Nanobody variants against a Chloroflexota nucleotidyltransferase domain

The target is a nucleotidyltransferase domain-containing protein from Chloroflexota, with this sequence: MGSNPWVEFDVSACRAYLQARQEQRHQAREQRRRAALRAVRAAACSILPRFPGIRRAYLFGSVLRPGAMRASSDVDVAIEGELSAESYFALWRELERAAAGWLIDLVELDRNPRLAARVRETGELIYERSDSDAESRHCG

The binder is a nanobody, numbered sequentially along its chain, that starts as: QLQLVESGGGLVQAGGSMRLSCAASGSYIVLYMGWHRQAPGKQRELVAAILNSKIYYDDSVKGRFTISRDNTKNTVYLQMNSLKVEDTAVYYCARRFKGYSRGLYWGQGTQVTVSS

The target site combines a helical aromatic patch (Tyr88, Phe89, Trp92), nearby strands and loops, and several acidic residues (Asp74, Asp76, Glu96, Asp105, Glu108). All structures and effects on binding here are computed rather than measured.

What happens when binder Lys98 goes to Arg and Ser101 to Ile, both in CDR3? The design ranks about the same, so the start remains the running best. Lys98 forms salt bridges with target Asp74, Asp76 and Asp105, and Arg keeps the last two. Ser101 only grazes target Leu103, and Ile finds no lasting partner. Keeping a positive charge by the aspartates may be enough.

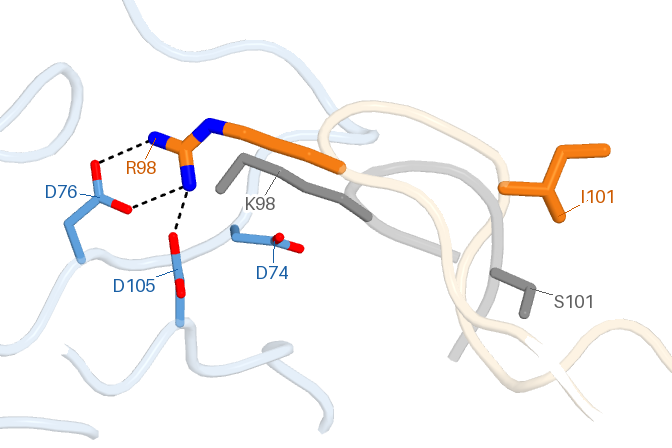
Lys98 to Arg and Ser101 to Ile, with old side chains gray, new ones orange, and target Asp74, Asp76 and Asp105 blue. Dashes in these pictures mark polar contacts in a single prediction; some don't hold up in repeat predictions, and the text doesn't count them.

How does binder Asn52 to Asp fare in CDR2? It ranks worse and is dropped. Asn52 hydrogen bonds to target Tyr88 and the backbone of Leu106, whereas the variant cannot be placed reliably. Asp lacks the amide's hydrogen-bond donor and brings a negative charge near target Asp105, a plausible source of repulsion.

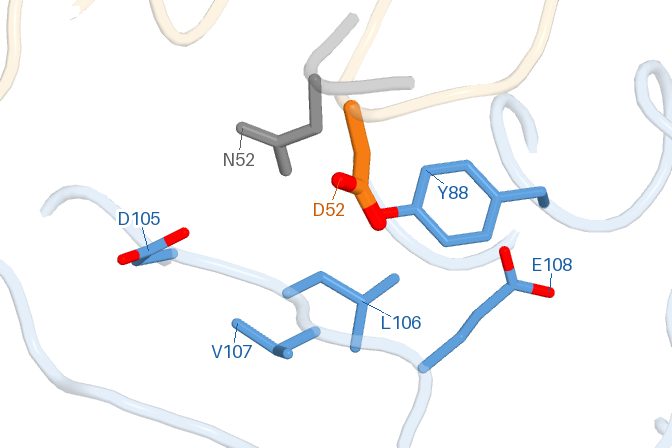
Asn52 to Asp, with target Tyr88, Asp105, Leu106 and Glu108.

What about binder Asn52 to Ser? The ranking is essentially unchanged, and Asn stays. Ser loses both hydrogen bonds and merely brushes target Tyr88. Those bonds therefore seem to contribute little, which points to charge as the trouble with Asp.

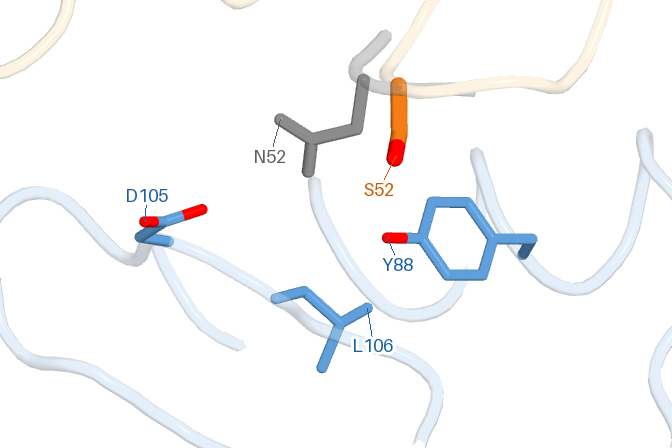
Asn52 to Ser, with target Tyr88, Asp105 and Leu106.

What does binder Arg96 to His do in CDR3? It is expected to hurt, so Arg remains. Arg96 lies against target Trp92 and Leu103 and forms a salt bridge with Glu96. The His variant has no dependable pose, perhaps because a shorter, mostly neutral side chain cannot do both jobs.

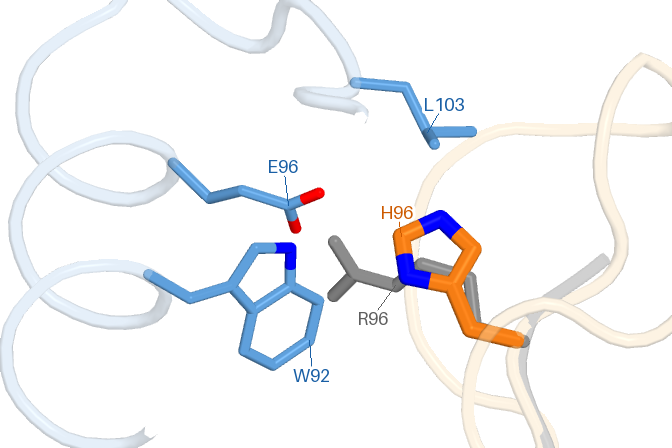
Arg96 to His, with target Trp92, Glu96 and Leu103.

Where does binder Asn52 to Arg rank? It ranks far better and becomes the running best. The hydrogen bonds to target Tyr88 and Leu106 give way to a salt bridge with Asp105. Elsewhere, binder Asp59 no longer sits close to the like charge of target Glu86. The order of Asp, then neutral Asn and Ser, then Arg suggests that position 52 rewards positive charge.

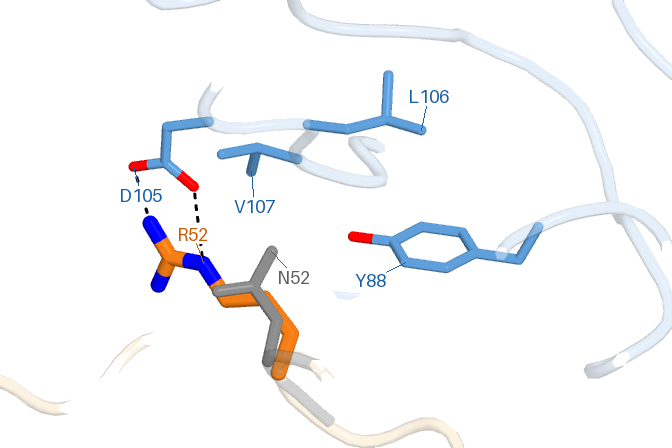
Asn52 to Arg, with target Tyr88, Asp105, Leu106 and Val107.

What follows from binder Leu31 to Ile in CDR1 together with Tyr56 to His in CDR2? The pair is predicted to stabilize the complex, and both mutations are carried forward. Before and after, residue 31 rests against target Asp105 and residue 56 against Phe89. These contacts do not explain the gain, and neither mutation can be credited alone.

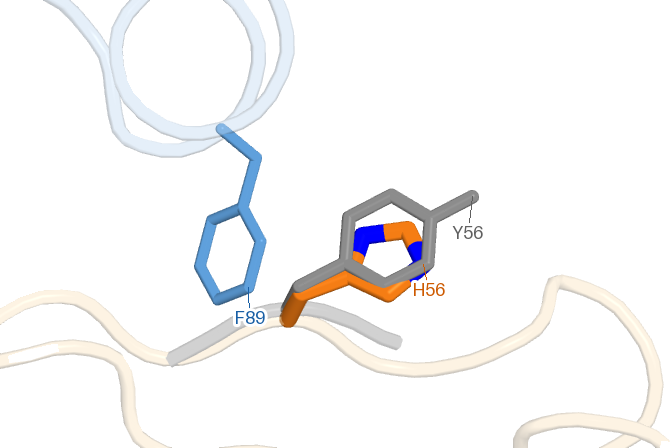
Tyr56 to His, with target Phe89.

How does the running best respond to Gly103 to Trp in its CDR3? The design ranks far worse, and Gly is kept. Gly103 makes only glancing contact with target Leu103, and the Trp variant cannot be positioned with confidence. There may be no room for an indole ring, or the loop may need glycine's backbone freedom.

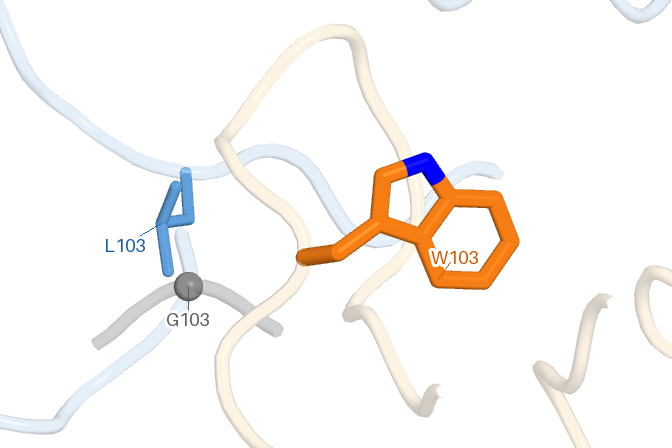
Gly103 to Trp, laid onto the earlier design's pose, with target Leu103.

What if binder Ile31 goes to Asp and Gly99, in CDR3, to Ser? This is expected to hurt greatly, and neither is retained. Ile31 touches target Asp105 and the Gly99 backbone hydrogen bonds to target Ser72, but the variant's contacts are uncertain. Asp could repel the acidic surface and Ser could strain the loop, though their effects cannot be separated.

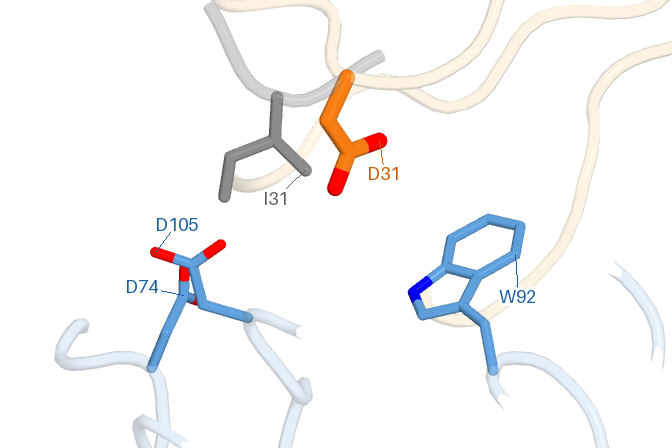
Ile31 to Asp, with target Asp74, Trp92 and Asp105.

How does binder Arg52 to Tyr compare? It ranks far worse, so Arg stays. The salt bridge with target Asp105 becomes a hydrogen bond. Binder Ile31 also loses its contact with Asp105, and binder Lys54 its hydrogen bond to the target Leu83 backbone. The neutral ring seems both to forfeit the charge attraction and to unsettle its neighbors.

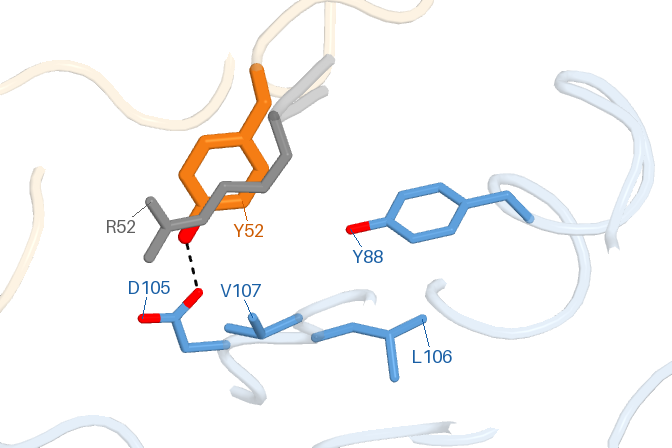
Arg52 to Tyr, with target Tyr88, Asp105, Leu106 and Val107.

What comes of binder Ile31 to His with Arg96 to Val? The pair is predicted to destabilize the complex greatly and is discarded. In the running best, Ile31 meets target Asp105, while Arg96 contacts Trp92, Leu103 and Glu96 and also hydrogen bonds to the Ile104 backbone. No trustworthy pose emerges for the variant. Val lacks the reach and charge of Arg, although His31 may share the blame.

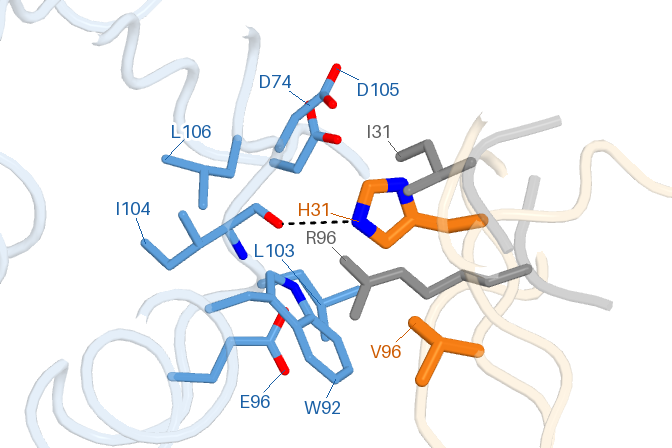
Arg96 to Val and Ile31 to His, with target Trp92, Glu96, Leu103, Ile104 and Asp105.

What is the effect of binder Leu51 to Ala in CDR2? The design ranks worse, and Leu remains. Leu51 nestles against target Tyr88, Phe89 and Trp92, while Ala reaches only the last two. Binder Tyr32 gains contact with Phe89, but apparently this does not make up for thinner coverage of the aromatic patch.

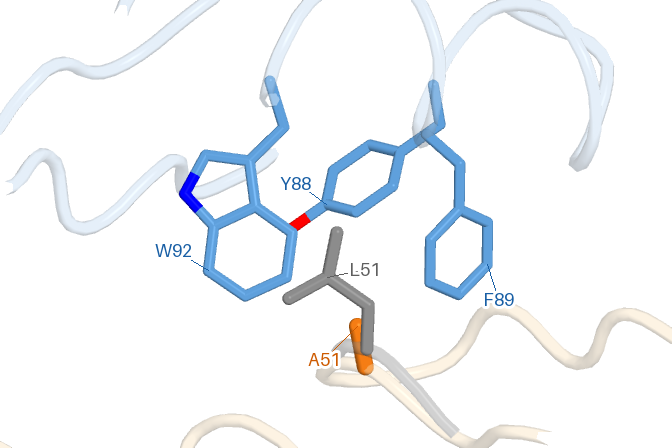
Leu51 to Ala, with target Tyr88, Phe89 and Trp92.

And binder Arg96 to Asn? A large destabilization is predicted, so Arg is retained. The variant has no reliable placement. Asn is polar but short and uncharged, so it probably cannot reproduce the packing against target Trp92 and Leu103, the Glu96 salt bridge and the Ile104 backbone bond. Here the loss traces to position 96 alone.

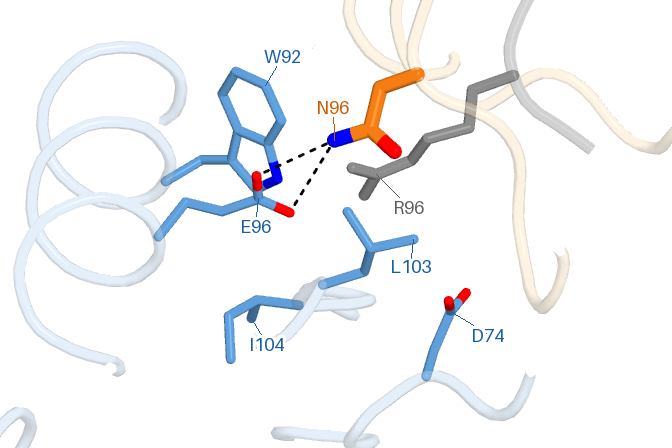
Arg96 to Asn, with target Trp92, Glu96, Leu103 and Ile104.

How does binder Lys54 to Arg fare in CDR2? It is expected to help and joins the running best. Both side chains hydrogen bond to the target Leu83 backbone, lie against Ala85 and Tyr88, and pair with Glu108. Arg trades contact with target Phe89 for Arg111, despite their like charges, and the binder Gly99 backbone gains a hydrogen bond to target Asp74. Flat guanidinium groups can stack, especially near an acid, which may explain why this proximity is tolerated.

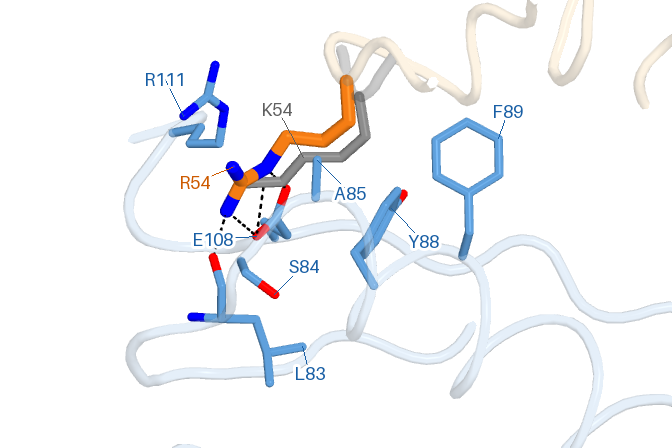
Lys54 to Arg, with target Leu83, Ala85, Tyr88, Phe89, Glu108 and Arg111.

Where does binder Leu51 to Met land? It ranks worse, leaving Leu in place. Met touches the same three target aromatics, and binder Arg54 gains contact with Phe89, so the contacts do not account for the drop. Branched Leu may simply fit better than flexible Met or small Ala.

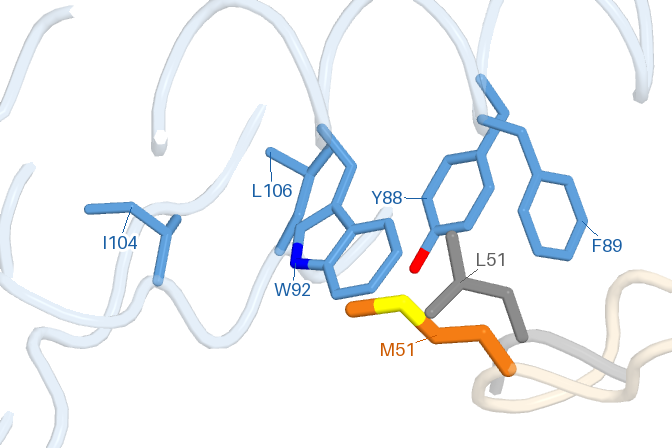
Leu51 to Met, with target Tyr88, Phe89 and Trp92.

What about binder Lys98 to Arg combined with Gly99 to Tyr? The pair is expected to hurt and is not adopted. Arg preserves the salt bridges to target Asp76 and Asp105, but Tyr99 loses the backbone hydrogen bonds to Ser72 and Asp74 and only skims Ser72. Tyr is the likelier cause, since Arg98 appeared in an earlier neutral pair, though neither mutation is tested alone.

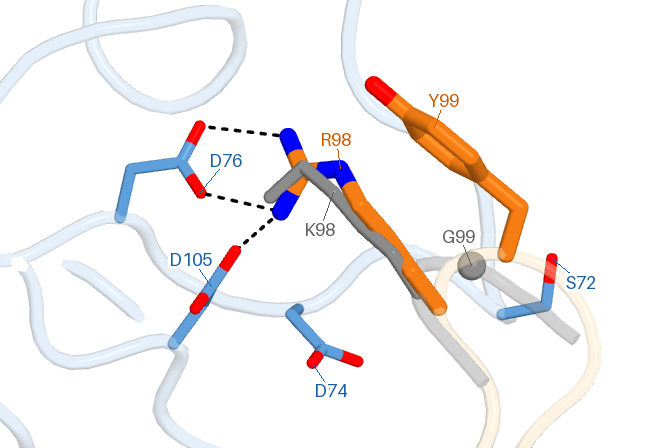
Lys98 to Arg and Gly99 to Tyr, with target Ser72, Asp74, Asp76 and Asp105.

The best design overall carries Leu31 to Ile, Asn52 to Arg, Lys54 to Arg and Tyr56 to His. It ranks far better than the start and has a confidently predicted interface. Its sequence is: QLQLVESGGGLVQAGGSMRLSCAASGSYIVIYMGWHRQAPGKQRELVAAILRSRIHYDDSVKGRFTISRDNTKNTVYLQMNSLKVEDTAVYYCARRFKGYSRGLYWGQGTQVTVSS

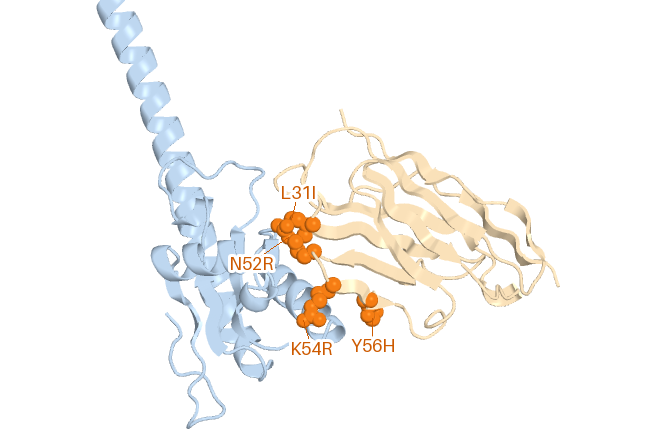
The final complex, with the target pale blue, the binder pale orange and side chains that differ from the start as orange spheres.

The predictions favor a binder that meets this target's acids with long, positive side chains: Arg52 for target Asp105, Arg54 for Glu108, Arg96 for Glu96, and Lys or perhaps Arg at 98 for Asp76 and Asp105. Over the aromatic patch they favor binder Leu51, flanked by Tyr32 and Ala49, while Ile31 and His56 are supported only as a pair. Binder Gly103 and probably Gly99 are best kept. The predictions argue against Asp or Tyr at 52, shorter neutral residues at 96, Ala or Met at 51, bulky rings in place of those glycines, and possibly an acid at 31.